Client: The target is a TFIIB-type zinc ribbon-containing protein from Marinifilum.

Its sequence: MNTRFKDKNLRPYAFSDETLVVCPKCKGKAIVRKTVEPESAQLSCSSCHYFTNKPVKTENKSYSLTHDYYFDCEIWLQASFKNERFWAHNYEHLAYMKQYIGAGLRERNDREFFTLVEKLPGFIKSAKNREKLLKIIDRLESK

The starting antibody Fv, numbered sequentially along each chain: VH: QVQLVQSGAEVKKPGSSVKVSCKASGGTFTRIYIHWVRQAPGQGLEWIGRIVPDDDFLNYNQKFKGRATITADKSTSTAYMELSSLRSEDTAVYYCARQEIEGYGLLDYWGQGTLVTVSS VL: QIQLTQSPSSLSASVGDRVTITCSASSSVPFIYWYQQKPGKAPKAWIYYTNKLASGVPSRFSGSGSGTDYTLTISSLQPEDFATYYCQQTYRGKWTFGGGTKVEIK

The two are predicted to dock like this:
Amino acid sequence: MNTRFKDKNLRPYAFSDETLVVCPKCKGKAIVRKTVEPESAQLSCSSCHYFTNKPVKTENKSYSLTHDYYFDCEIWLQASFKNERFWAHNYEHLAYMKQYIGAGLRERNDREFFTLVEKLPGFIKSAKNREKLLKIIDRLESK
Amino acid sequence: QVQLVQSGAEVKKPGSSVKVSCKASGGTFTRIYIHWVRQAPGQGLEWIGRIVPDDDFLNYNQKFKGRATITADKSTSTAYMELSSLRSEDTAVYYCARQEIEGYGLLDYWGQGTLVTVSS
Amino acid sequence: QIQLTQSPSSLSASVGDRVTITCSASSSVPFIYWYQQKPGKAPKAWIYYTNKLASGVPSRFSGSGSGTDYTLTISSLQPEDFATYYCQQTYRGKWTFGGGTKVEIK
């Protein structure tokens, strides 16, 4: 059967290299980037020009749904949804989720179309939540 | 059956304002976005902005910010686009178009268009 | 703001020809849409999410691409395919259209 969507072969962590966060100095939009040579994390804010970095280390700490792992800054793209927290690393991640949440049942089950579906929380996969989640995504896109 | 019916053609002088209406029927007005798109004679499509009637969430094309005002009246299922400080380059057909919130982001139904002519 | 540049601006082709229209974005977008517009009519949704056909669109139409480069292809042009085709993107809630490609049948 021919698939109509040619996926981009998205890896499980395709969006995690860049995370938008709230700048700890000015509260504007900042970016946390993970680099590989050397393996490090860096935070930069274009609004106030704050910059910091640190080496990536194996740490025994809990992940947060509301703050980035490296600098403990608040995630920029997040919103409450019932008892859940909707969040995204960046705008590309948000666009992927928008595409998934808006899709019909046949497209949702097409693994070549949605290669990251196993990583999504159950409330995002639920059809009953589609309208409200899409409204949340549209508001986050404007931040 | 979904239908978008727009107000009639208008002739305006430079510096004035125009307000175009778009009445939606055949669906749930609070579960859609209404978009405004214009097309100058012989030219392509240009997005003006959109509104979510249920909670007044608005997005504008930056080009029109400050001149375009998009509103909606839920009681009449009607959206409006007002463009102020009109210039001759604002002469165009103005369309309203529907996007379902639970859809694929398509503008799936369009109004018939409203010709606005700006001349002295 | 992301600009979409369509190429060619117009073309003429014979019935049965394979026609390809390109849409180039000034920066990467996750997907694009296509609309068909016939003279004197409002546009119609044609392709969504780069390669999915809207309801009622003939299977001779297809879309492809990623990043900054996208195409619409008509595998065997028919007389009813005379129209102008617009690409469109919605990334970050900022909607833009390409300049259009007019397809004329010889």

Consultant: Every structure and binding outcome here is a computed prediction, and nothing is measured.

Client: What does VL Tyr91Met, in CDR-L3, do?

Consultant: It is predicted to destabilize the complex relative to the starting design, our baseline. VL Tyr91 rests against the target's Tyr91, Glu92 and Ala95 and hydrogen-bonds to the Glu92 backbone. With methionine, no reliable binding arrangement emerges. This target helix probably suits a broad ring with a polar tip, and methionine offers neither.

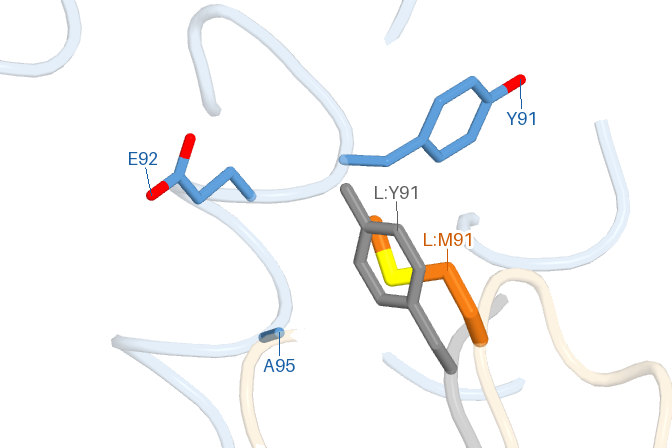
VL Tyr91Met, with the old side chain in gray, the new one in orange, and target Tyr91, Glu92 and Ala95 in blue. These views use one predicted model apiece and draw its polar contacts as dashes; a bond that most other predictions lack is treated as absent in the text.

Client: And VH Gly103Asn, in CDR-H3?

Consultant: This candidate is also predicted to destabilize the complex. The glycine only grazes target Gly102, and the mutant's placement is uncertain, so contacts explain little. The loop may need a backbone shape that glycine adopts more easily.

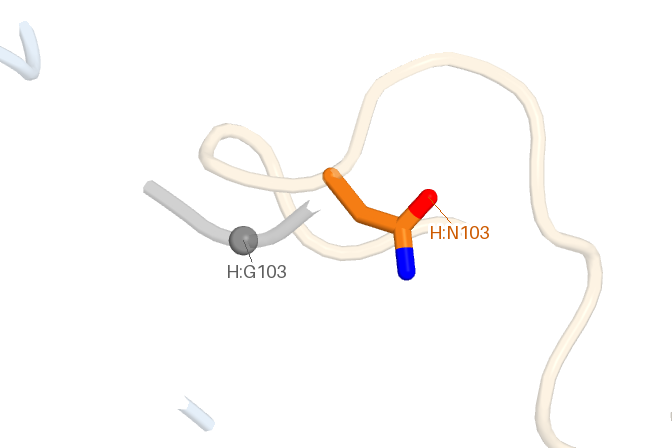
VH Gly103Asn, with no target residue near enough to be drawn.

Client: How does VH Tyr33Asn fare in CDR-H1?

Consultant: The prediction is that it destabilizes the complex. VH Tyr33 hydrogen-bonds to target Asp138 in the baseline, while the mutant cannot be placed with confidence. Asparagine can donate hydrogen bonds too, but it is probably too short to span the same gap.

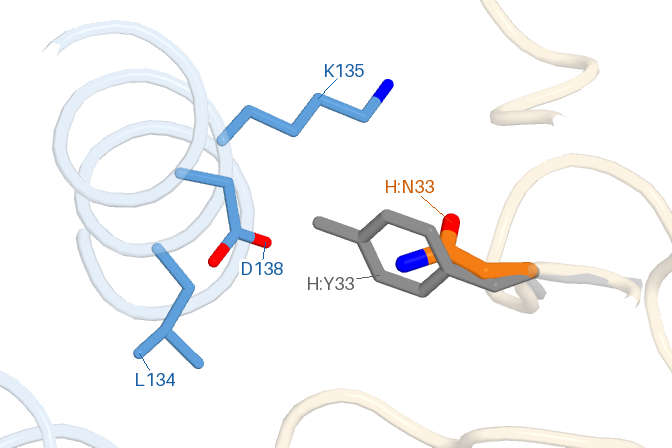
VH Tyr33Asn laid onto the baseline pose, beside target Leu134, Lys135 and Asp138.

Client: What about VL Tyr49Phe, in CDR-L2?

Consultant: It is predicted to destabilize the complex. The tyrosine lies against target Gln99, and although phenylalanine keeps the ring, the candidate has no dependable pose. That suggests the hydroxyl matters, though the baseline contacts show no hydrogen bond to the target that would explain why.

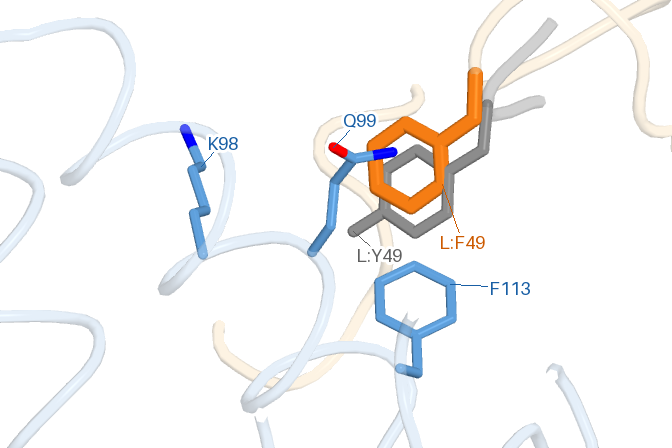
VL Tyr49Phe with target Lys98, Gln99 and Phe113.

Client: Back in CDR-H1, what happens with VH Tyr33Thr?

Consultant: Threonine here is predicted to destabilize the complex as well. Its contacts are unresolved, but its hydroxyl sits close to the backbone, whereas tyrosine's extends to target Asp138. Taken with asparagine, this suggests that polarity is not enough without the ring's reach and bulk.

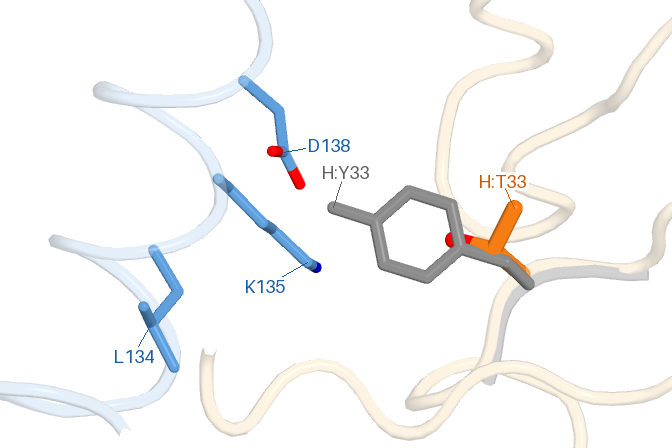
VH Tyr33Thr superimposed on the baseline pose, with target Leu134, Lys135 and Asp138.

Client: What is the result for VH Arg50Gly, in CDR-H2?

Consultant: A predicted destabilization of the complex. VH Arg50 forms a salt bridge with target Asp138, and the glycine candidate settles into no convincing position. Losing the positive partner for that carboxylate is a likely cause, and glycine may also loosen the backbone.

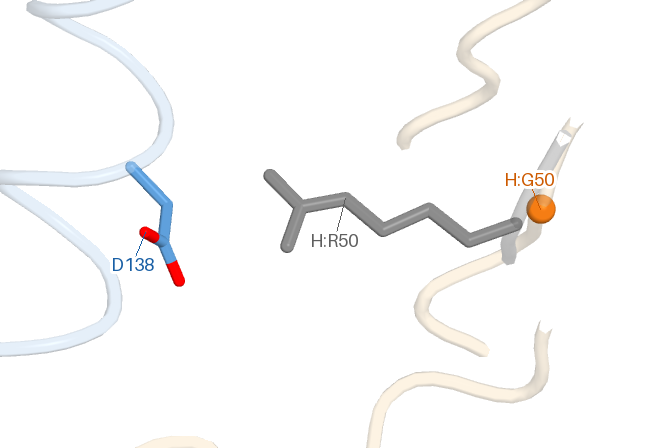
VH Arg50Gly laid onto the baseline pose, next to target Asp138.

Client: How does VL Arg92Gly, in CDR-L3, compare with the baseline?

Consultant: That mutation is predicted to destabilize the complex. The arginine sits near target Lys29, another positive charge, but also leans on target Tyr91. The mutant's geometry is uncertain, so I can only infer that the packing is worth more than any relief from repulsion.

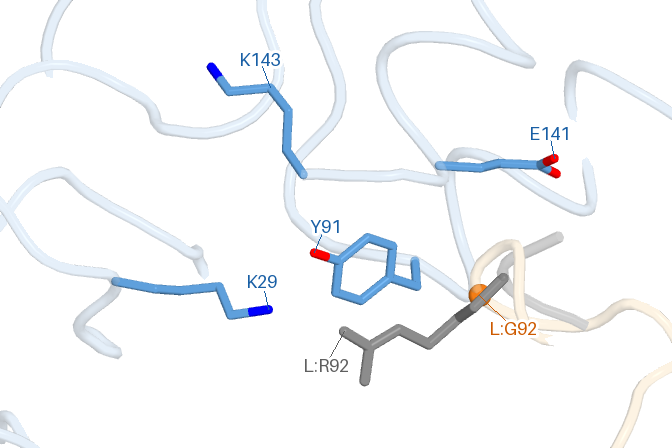
VL Arg92Gly among target Lys29, Tyr91, Glu141 and Lys143.

Client: Suppose the mutation is VH Arg50Thr?

Consultant: Again, it is predicted to destabilize the complex, and no trustworthy pose results. Threonine restrains the backbone more than glycine does, yet it cannot replace the salt bridge to target Asp138. That points toward the missing long, charged side chain more than toward flexibility.

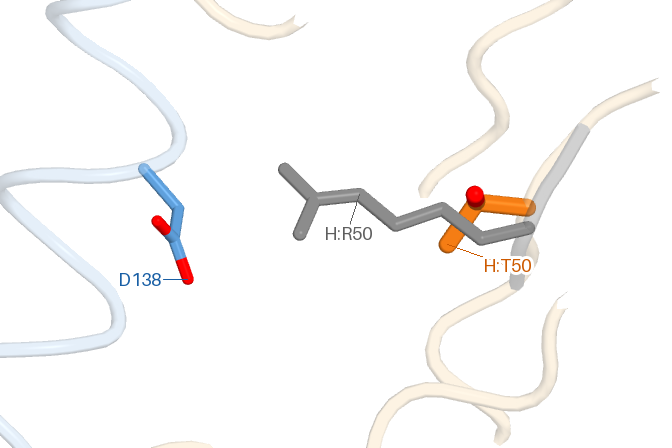
VH Arg50Thr overlaid on the baseline pose, with target Asp138.

Client: And VL Tyr49Leu?

Consultant: Leucine is predicted to destabilize the complex. Whether it keeps tyrosine's contact with target Gln99 is unclear, because the binder's position is unresolved. Both leucine and phenylalanine are nonpolar, so hydrophobic bulk alone seems a poor match beside this polar target residue.

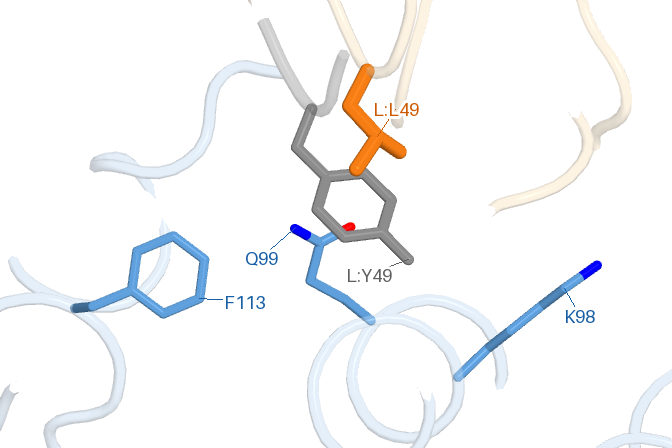
VL Tyr49Leu beside target Lys98, Gln99 and Phe113.

Client: Where does VL Arg92Ser land?

Consultant: Below the baseline, since it is predicted to destabilize the complex. There is no firm pose to inspect, but serine, like glycine, is probably too small to cover target Tyr91 as arginine does. Removing the charge near target Lys29 is not sufficient in either candidate.

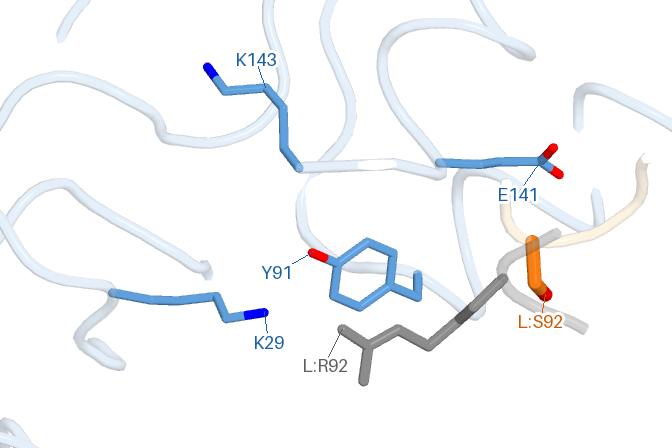
VL Arg92Ser with target Lys29, Tyr91, Glu141 and Lys143.

Client: What do the predictions say about VH Arg50Asn?

Consultant: They indicate that it destabilizes the complex, and they leave its contacts undefined. A short, neutral amide is probably a poor substitute for arginine's charged group opposite target Asp138. Glycine, threonine and asparagine all give up both length and charge, so those two effects cannot be separated.

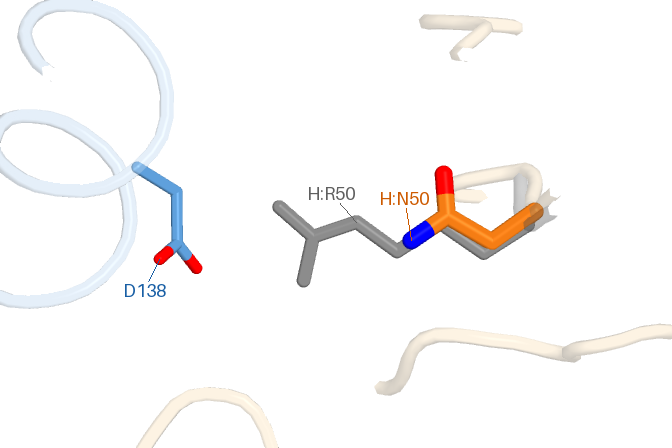
VH Arg50Asn placed on the baseline pose, near target Asp138.

Client: How about VL Gly93Glu, in CDR-L3?

Consultant: This one is predicted to destabilize the complex, so the starting design remains the baseline. The glycine just brushes target Glu141, and the mutant has no well-defined fit. Glutamate may crowd that spot while bringing two negative charges together.

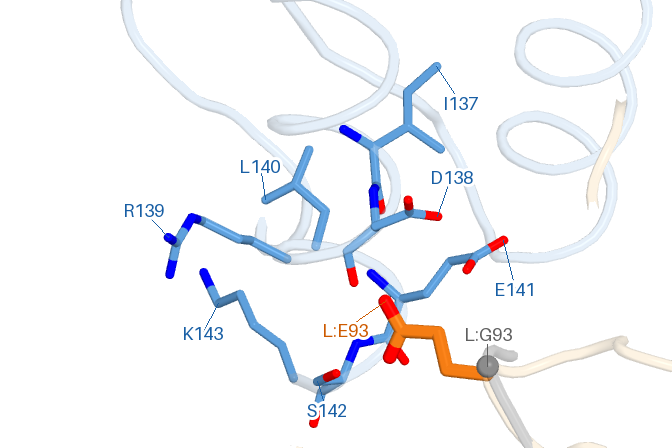
VL Gly93Glu laid onto the baseline pose, along target Ile137 through Lys143, including Glu141.

Client: What does VH Glu102Leu do in CDR-H3?

Consultant: It is predicted to stabilize the complex, and this candidate becomes the baseline. The glutamate presses against target Arg130 and Glu131, which puts its negative charge close to that of Glu131. Leucine keeps both packing contacts without the charge, so relief of repulsion is a plausible reason.

The pose also shifts. VH Tyr104 leaves target Ala103, settles against target Thr3 and hydrogen-bonds to its backbone, which may contribute too.

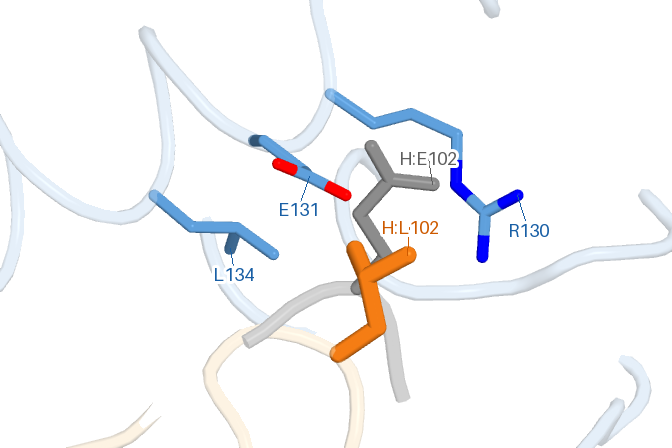
VH Glu102Leu with target Arg130, Glu131 and Leu134.

Client: On that baseline, what is the effect of VL Lys52Asn, in CDR-L2?

Consultant: The mutation is predicted to stabilize the complex further, and it is carried forward with VH Leu102. In the shifted pose, the lysine makes only glancing contact with target Thr3 and Arg4, and asparagine merely skims Thr3. Taking a positive charge away from Arg4 may help, but such faint contacts do not settle the cause.

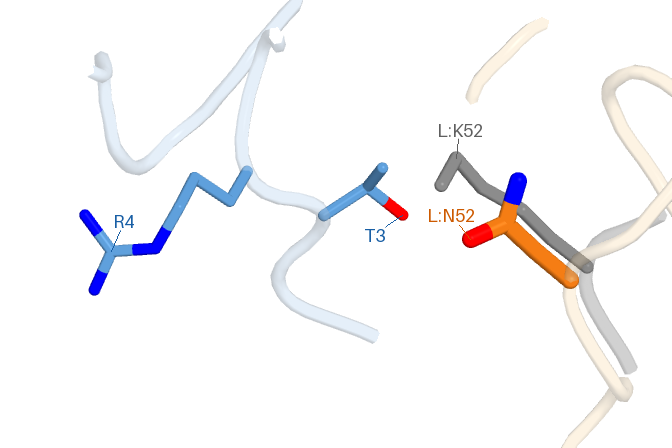
VL Lys52Asn near target Thr3 and Arg4.

Client: And VH Val52Ala, in CDR-H2?

Consultant: Alanine is predicted to stabilize the complex, so it joins the baseline. The valine has no consistent contact with the target, and alanine only lightly meets target Arg139. Elsewhere, VH Tyr33 gains a hydrogen bond to Arg139, while VH Ile101 loses its packing against target Leu134. The smaller side chain may act indirectly, leaving room for Arg139 to approach the tyrosine.

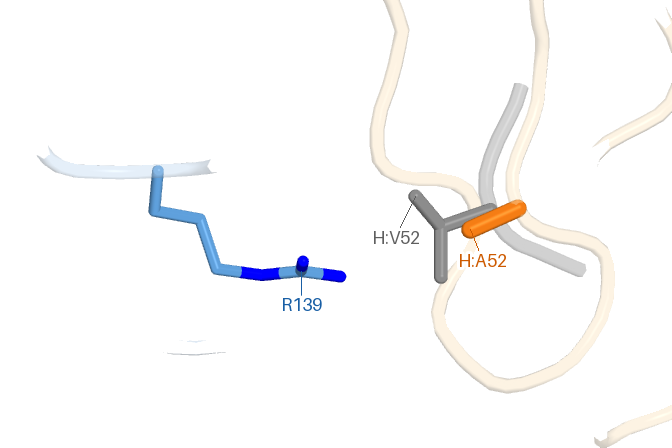
VH Val52Ala beside target Arg139.

Client: What about VH Asp55Ser, in the same loop?

Consultant: It is predicted to destabilize the complex severely, and the baseline keeps its aspartate. VH Asp55 forms a salt bridge with target Arg139. With serine the pose shifts, and the new residue instead hydrogen-bonds to target Arg33 and Gln42 and lies against target Phe51.

VH Tyr33 also loses its hydrogen bond to Arg139, and VL Tyr91 its packing against target Glu92. The salt bridge probably helps hold the whole binder in register, and the new contacts do not appear to compensate.

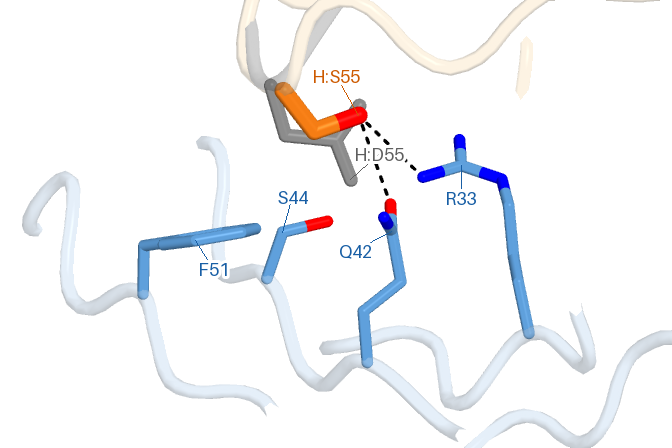
VH Asp55Ser, with the old binder laid onto the new pose, beside target Arg33, Gln42, Ser44 and Phe51.

Client: Which design ranks highest overall?

Consultant: The one carrying VH Val52Ala + VH Glu102Leu + VL Lys52Asn. Together these mutations are predicted to stabilize the complex greatly relative to the start, though confidence in the modelled interface is moderate.

Its sequence: VH: QVQLVQSGAEVKKPGSSVKVSCKASGGTFTRIYIHWVRQAPGQGLEWIGRIAPDDDFLNYNQKFKGRATITADKSTSTAYMELSSLRSEDTAVYYCARQEILGYGLLDYWGQGTLVTVSS VL: QIQLTQSPSSLSASVGDRVTITCSASSSVPFIYWYQQKPGKAPKAWIYYTNNLASGVPSRFSGSGSGTDYTLTISSLQPEDFATYYCQQTYRGKWTFGGGTKVEIK

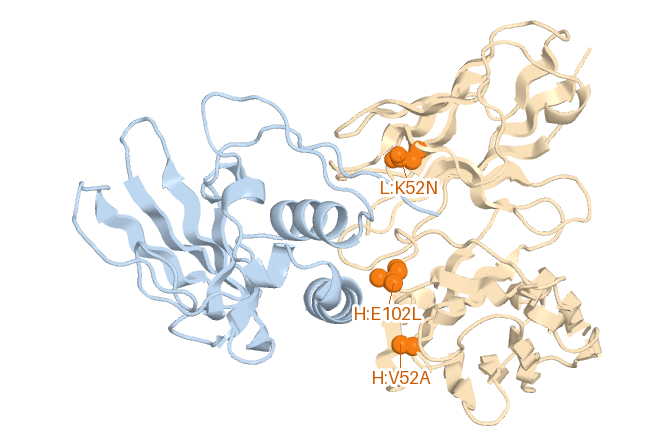
The whole final complex, with the target in pale blue, the binder in pale orange and the side chains that differ from the start as orange spheres.

Client: So what does this target want from a binder?

Consultant: Along the target helix from Arg130 to Ser142, the predictions favor complementary charges: VH Arg31 opposite Glu131, VH Asp54 opposite Lys135, and especially VH Asp55 opposite Arg139. They favor a long aromatic hydrogen-bonding residue at VH 33, reaching target Asp138 and Arg139, a small one at VH 52, and a nonpolar one at VH 102. VH Phe57 and Ile101 add packing, and VH Asn59 hydrogen-bonds to target Ser142, although no candidate varies these three, VH Arg31 or VH Asp54. Arginine is preferred at VH 50 in the starting design, but its salt bridge is not among the final contacts.

On the target helix running through Tyr91 and Gln99, the predictions favor tyrosines at VL 49 and VL 91 and arginine at VL 92, with VL Pro30 and Phe31 adding contact. Near the target's N-terminus, VH Tyr104, VH Leu106 and VL Tyr48 supply packing, and neutral asparagine is preferred to lysine at VL 52.

They argue against placing acidic side chains beside target Glu131 or Glu141, replacing the glycines at VH 103 and VL 93, shortening the contacting tyrosines and arginines, or giving up the negative charge that faces target Arg139.